Client: The target is an HxlR-like helix-turn-helix family protein: MSITKQFPGSPIERALGVISGRGKMLLIYVLLEGPKRIAEFEQQIPGLSQKVLIQQLRQLEEHGLINRQRCDDAPRRVEYVLTPLGLSLKPMIASLYEWGQQHAHELGEGEMLLPFGMIVYRPGTAIH

The starting binder is this nanobody: QGQLVESGGGLVQPGGSLRLSCADAGSDFKFALLGWYRQAPGKERELVARISLLRVTDYADFVKGRFTISRDNAKSTLYLQMNSLKPEDTAMYYCAKREVGDSGRRETYWGQGTRVTVSA

Computed backbone of the complex, before any changes:
Amino acid sequence: MSITKQFPGSPIERALGVISGRGKMLLIYVLLEGPKRIAEFEQQIPGLSQKVLIQQLRQLEEHGLINRQRCDDAPRRVEYVLTPLGLSLKPMIASLYEWGQQHAHELGEGEMLLPFGMIVYRPGTAIH
Amino acid sequence: QGQLVESGGGLVQPGGSLRLSCADAGSDFKFALLGWYRQAPGKERELVARISLLRVTDYADFVKGRFTISRDNAKSTLYLQMNSLKPEDTAMYYCAKREVGDSGRRETYWGQGTRVTVSA
């Protein structure tokens, strides 16, 4: 017998239910630079599985955080763009970034698990 | 919003080095695509180097390993280390910041430039 755990009334858990999972916030972060095609995500994030990337983008689209649109310079190509709801996450991403950067040494110089299952070890290196 | 100030230009002999800086007094530096461009007299402005928010770099072919772009998001400062400078590198150098603004539109901001002169 399996037990499903849910917190349906918490605004924090509602937000986490939309943005949780390795990679989703990183994909939104990359989109703060501007619209991206699949190949451009892969270029920005080394070692990224295309299957996992497409799955995460689909989930972000289903939650209304991103849209697909035709490229202006290549109408047969599709790019992803932040919706107004997706863009509203920018202050949260900024806070997470600043906290992670400020406390990098305190949180450990050990192994970091990157989105999509990658692991990068960065002993004592400041982010430049 | 988006005020960029370049510094570090000057007169240098061929083979010399310079380090350009671009300080961003605006917001959201860490979310931006950043770049250095240059414009020589009588020529069009051309890309020198770009660096993404995840620090993926792209250099023009003429750089040939002589320049290194970097960013310090904590100091909101973009850098260009220029080594082995040649007379043909003489130009006004501009930094650029591209980001998605609060309106959802792509916005590009330019600095006023810093002059680099390479001559004997």

Where do they meet?

Consultant: On a mostly helical target surface spanning L26 to P35, Q43 to I45 and L87 to Q101. Nanobody numbering is sequential along the chain. All structures and binding outcomes here are computed, not measured. Each variant is built on and compared with the parent sequence, the best design so far.

Client: What does A32->V + L54->I + G101->S do to the binder?

Consultant: L54, in CDR2, rests against target L26, Y29 and V30, while A32 in CDR1 and G101 in CDR3 graze target E33 and L87, respectively. Predicted affinity decreases sharply. No reliable binding arrangement emerges, and no single substitution can be blamed.

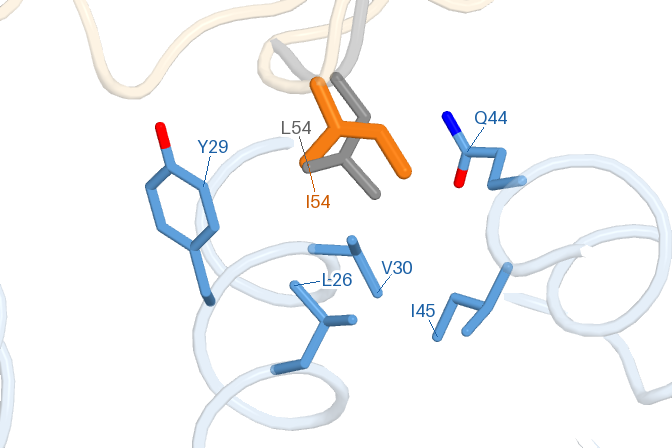
L54->I near target L26, Y29 and V30, with the old side chain gray, the new one orange and target residues blue. Throughout, dashed lines are the polar contacts of just the one model drawn; some don't hold up in repeat predictions, and the text doesn't count them.

Client: And F31->I?

Consultant: This CDR1 ring sits among target Y29, L32, K90, I93 and A94. Predicted affinity decreases greatly, leaving the binder's placement uncertain. Isoleucine is hydrophobic too, but its branch near the backbone may fit poorly.

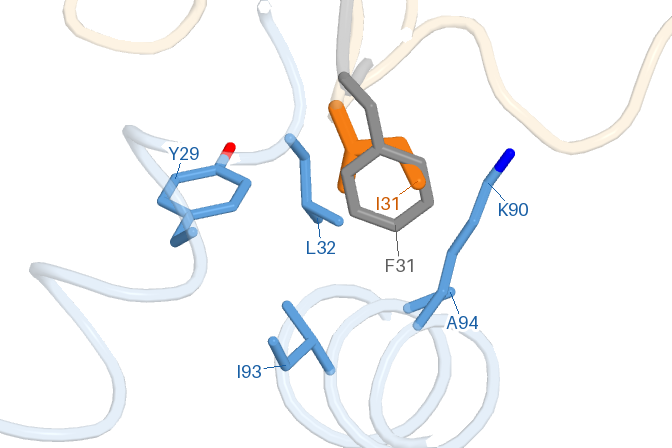
F31->I among target Y29, L32, K90, I93 and A94.

Client: What about D28->E + R55->L + G104->M?

Consultant: D28 in CDR1 forms a salt bridge with target K90, R55 in CDR2 contacts target H128, and G104 in CDR3 brushes target L87. Predicted affinity is essentially unchanged. M104 reaches target L82, T83, P84 and L87, but the bridge and H128 contact go, as does binder K30's backbone hydrogen bond to target Y29. Gains and losses may cancel.

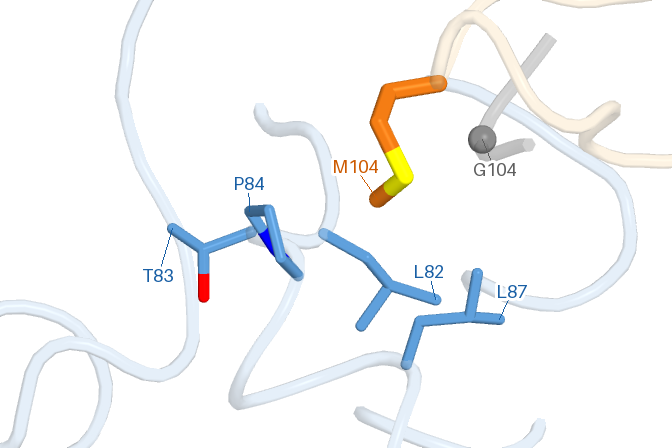
G104->M beside target L82, T83, P84 and L87.

Client: How does L54->Y fare?

Consultant: The leucine lies against target L26, Y29 and V30. With tyrosine, predicted affinity decreases, and the complex cannot be modelled confidently. The rigid ring may be too bulky here.

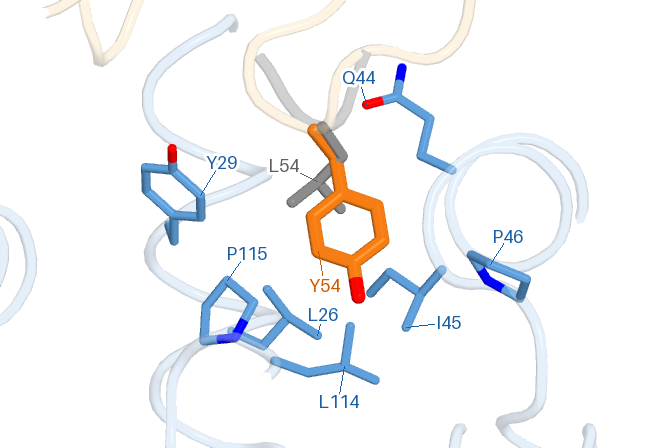
L54->Y near target L26, Y29, Q44 and I45.

Client: And L54->Q?

Consultant: Starting from the same leucine contacts, predicted affinity holds about level. Glutamine still touches target Y29 and hydrogen-bonds to the backbone of target Q44, perhaps compensating for lost hydrophobic packing.

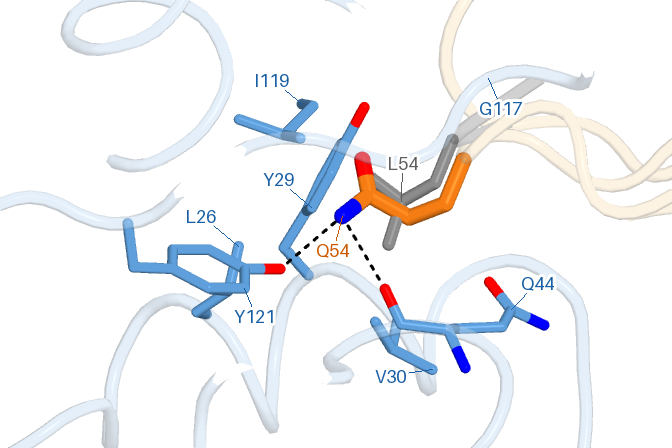
L54->Q near target L26, Y29, V30 and Q44.

Client: What happens with F31->L + L33->R + E99->D?

Consultant: F31 occupies the patch around target Y29, L33 in CDR1 contacts target E33, and E99 in CDR3 skims target L32 and E33. Predicted affinity hardly moves. L31 retains target Y29, L32 and K90, suggesting leucine can stand in for the ring. R33 touches target E33 but approaches the like-charged target K36.

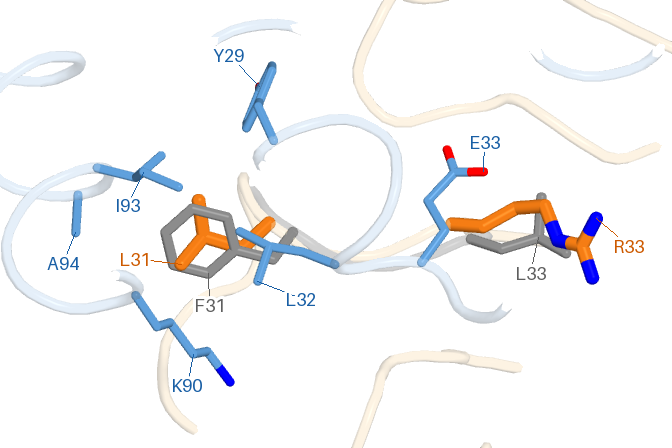
F31->L + L33->R with target Y29, L32, E33 and K90.

Client: And L33->N?

Consultant: Binder L33 leans on target E33. There is a large decrease in predicted affinity, with no dependable arrangement to inspect. Leucine may provide packing that the polar asparagine cannot.

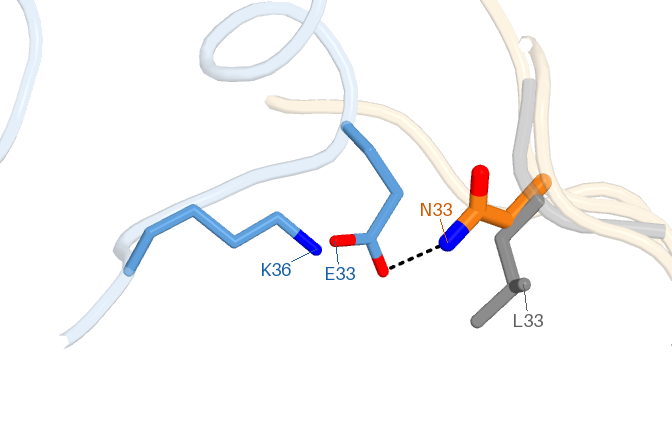
L33->N near target E33 and K36.

Client: What about R106->V?

Consultant: This CDR3 arginine lies against target P35. Predicted affinity increases greatly, and the variant becomes the parent sequence. Valine only grazes target G34 and P35, so contacts do not explain the gain. Shedding a long, charged side chain might suit the loop.

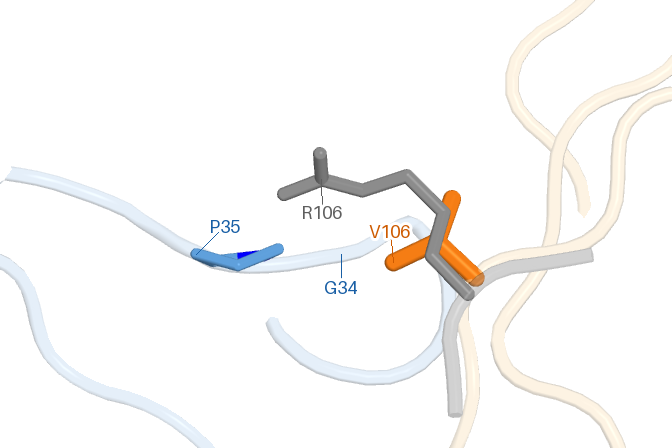
R106->V beside target G34 and P35.

Client: How about K30->I + L54->D + V100->Y?

Consultant: K30 in CDR1 contacts target A94 and Y97 and forms a salt bridge with target E98. L54 meets target L26, Y29, V30 and Q44, and V100 in CDR3 meets target L32 and L87. Predicted affinity decreases. Y100 reaches target L82, but a backbone hydrogen bond to target L32 goes, as does the salt bridge. D54 hydrogen-bonds to target Q44 yet gives up the hydrophobic packing. Any of these losses could matter.

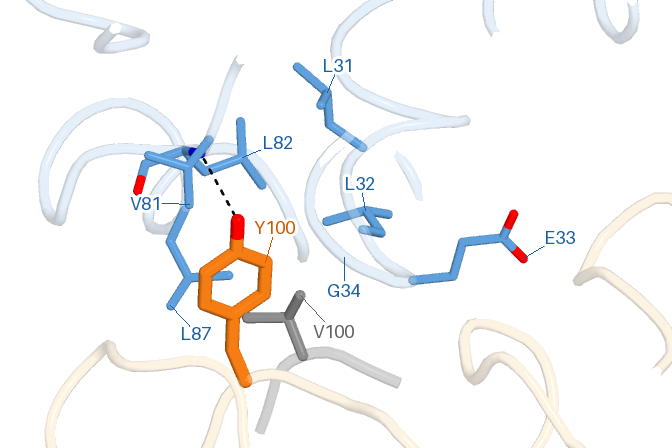
V100->Y near target L32, L82 and L87.

Client: And E99->F?

Consultant: The glutamate scarcely reaches target L32 and E33. Predicted affinity increases, so F99 joins V106 in the parent sequence. Phenylalanine's contacts are just as marginal; removing a negative charge near target E33 may be what helps.

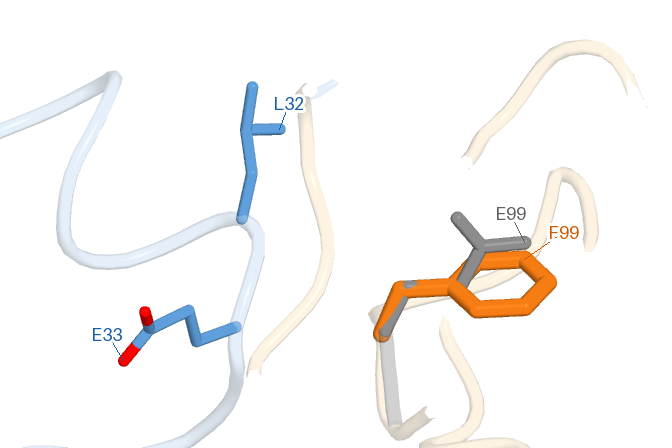
E99->F beside target L32 and E33.

Client: What does K30->G + S52->R + V100->I do?

Consultant: K30 engages target A94, Y97 and E98, S52 in CDR2 hydrogen-bonds to target Q44, and V100 contacts target L32 and L87. Predicted affinity decreases steeply. R52 gains salt bridges to target E33 and E40 but nears the positive target K36. G30 keeps only its backbone bond, and I100 shifts its packing from target L32 to G34. The new bridges apparently cannot offset the other changes.

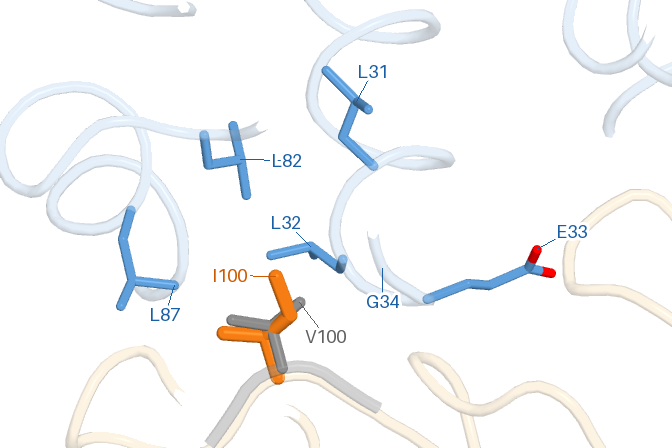
V100->I near target L32, G34 and L87.

Client: And F31->E + R98->V + V100->Y?

Consultant: F31 contacts target Y29, L32, K90 and A94, R98 in CDR3 lies near target K36, and V100 pairs its backbone with target L32. Predicted affinity decreases sharply, and no trustworthy complex forms in the model. A charge in the hydrophobic patch is one plausible cause.

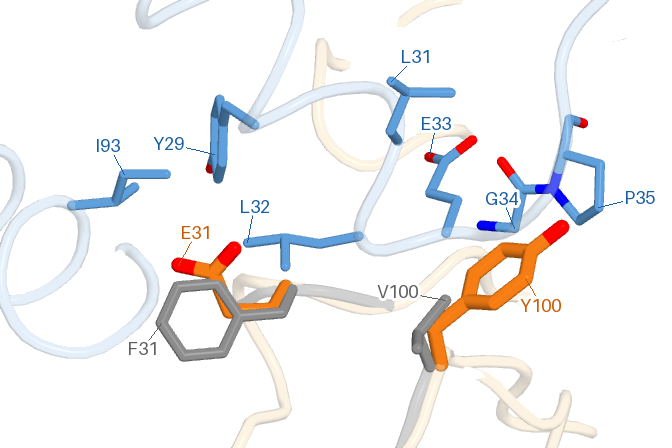
V100->Y + F31->E laid onto the earlier design's pose, near target Y29, L32 and I93.

Client: What about K30->H?

Consultant: Lysine runs along target A94 and Y97 to pair with E98. The result is a decrease in predicted affinity. Histidine keeps only the backbone bond to target Y29, so lost side-chain contacts probably account for it.

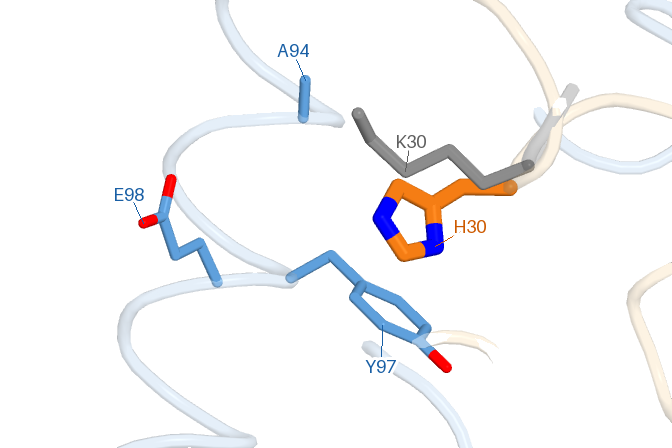
K30->H near target A94, Y97 and E98.

Client: And F31->E alone?

Consultant: The ring nestles against target Y29, L32, K90 and A94. Predicted affinity decreases greatly. Glutamate retains only target L32 and K90, and partly burying its charge is probably costly.

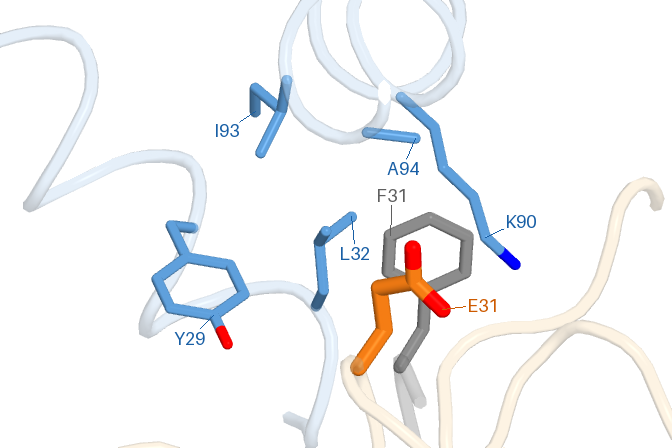
F31->E among target Y29, L32, K90 and A94.

Client: How does K30->V compare?

Consultant: Again the lysine contacts target A94, Y97 and E98. Predicted affinity stays about the same, and the parent sequence keeps K30. Valine preserves the backbone bond and, unlike histidine, touches target Y97. That packing may matter more than the salt bridge.

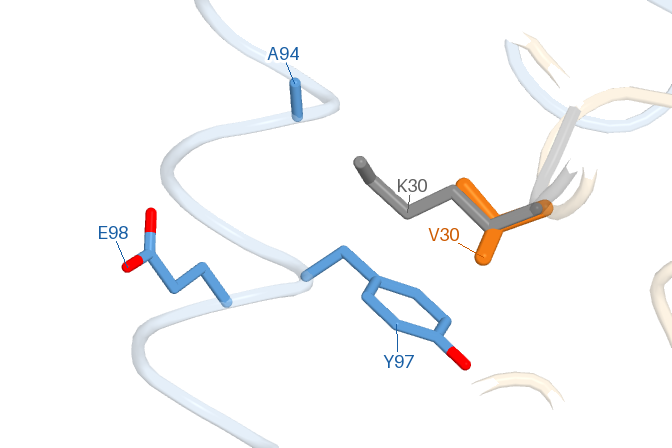
K30->V near target A94, Y97 and E98.

Client: What about F31->L + L53->V + D102->S?

Consultant: F31 fills its patch, L53 in CDR2 contacts target Y29, V30 and E33, and D102 in CDR3 brushes target L87 and K90. Predicted affinity increases, and all three enter the parent sequence. L31 keeps the ring's partners, while V53 retains target Y29 and E33. Binder V100 gains a backbone hydrogen bond to target K90, and framework N73 now packs against target Y97. Smaller side chains may allow closer seating, though this variant cannot apportion credit.

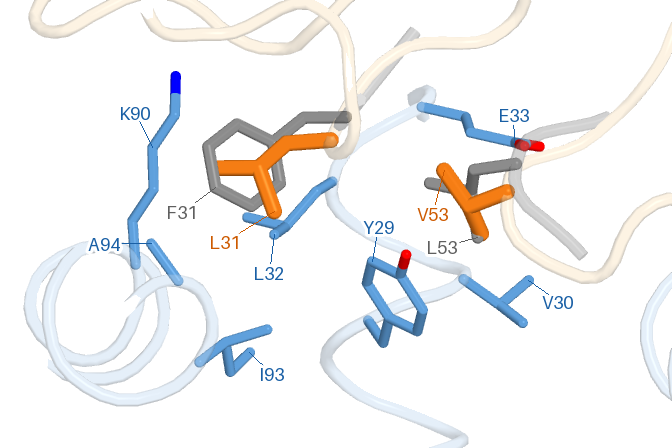
F31->L + L53->V with target Y29, V30, L32, E33 and K90.

Client: And V53->L?

Consultant: Valine touches target Y29 and E33, with a backbone hydrogen bond to the latter. Restoring leucine decreases predicted affinity, so valine contributes in this background. Leucine makes the same contacts, but binder L31 loses target A94, suggesting the extra bulk shifts the neighbouring loop.

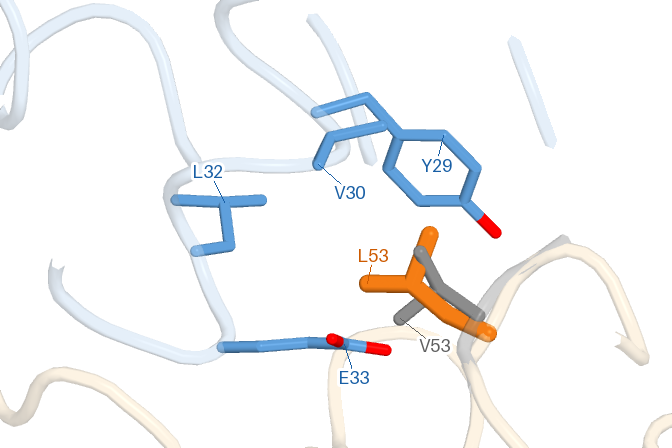
V53->L beside target Y29, V30, L32 and E33.

Client: Which design is best overall?

Consultant: The one carrying F31->L + L53->V + E99->F + D102->S + R106->V, with predicted affinity far above the start: QGQLVESGGGLVQPGGSLRLSCADAGSDFKLALLGWYRQAPGKERELVARISVLRVTDYADFVKGRFTISRDNAKSTLYLQMNSLKPEDTAMYYCAKRFVGSSGRVETYWGQGTRVTVSA

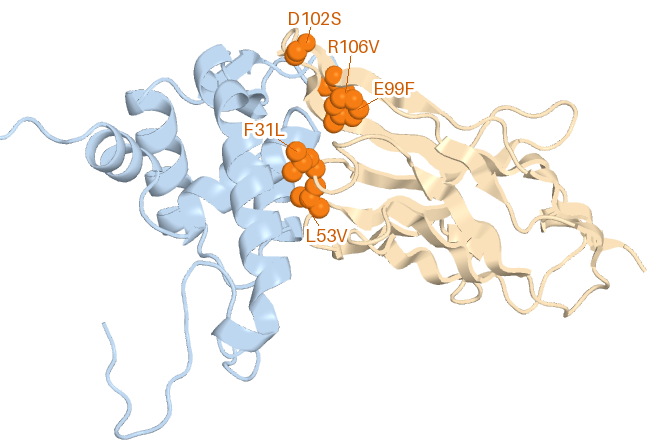
The final complex, with the target pale blue, the binder pale orange and side chains that differ from the start as orange spheres.

Client: So what does this target want from a binder?

Consultant: The predictions favor compact hydrophobic packing around target Y29 and L32, supported by backbone hydrogen bonds from binder positions 30, 53 and 100. On the binder, that means leucine or phenylalanine at 31, leucine at 33, and valine at 53 and 100. Position 30 suits lysine or valine, which reach target Y97, and 54 takes leucine or glutamine. Binder S52 and N73 supply hydrogen bonds to target Q44 and Y97. At the rim, uncharged F99 and V106 are favored despite little contact.

The predictions argue against glutamate or isoleucine at 31, asparagine at 33, histidine at 30 and tyrosine at 54.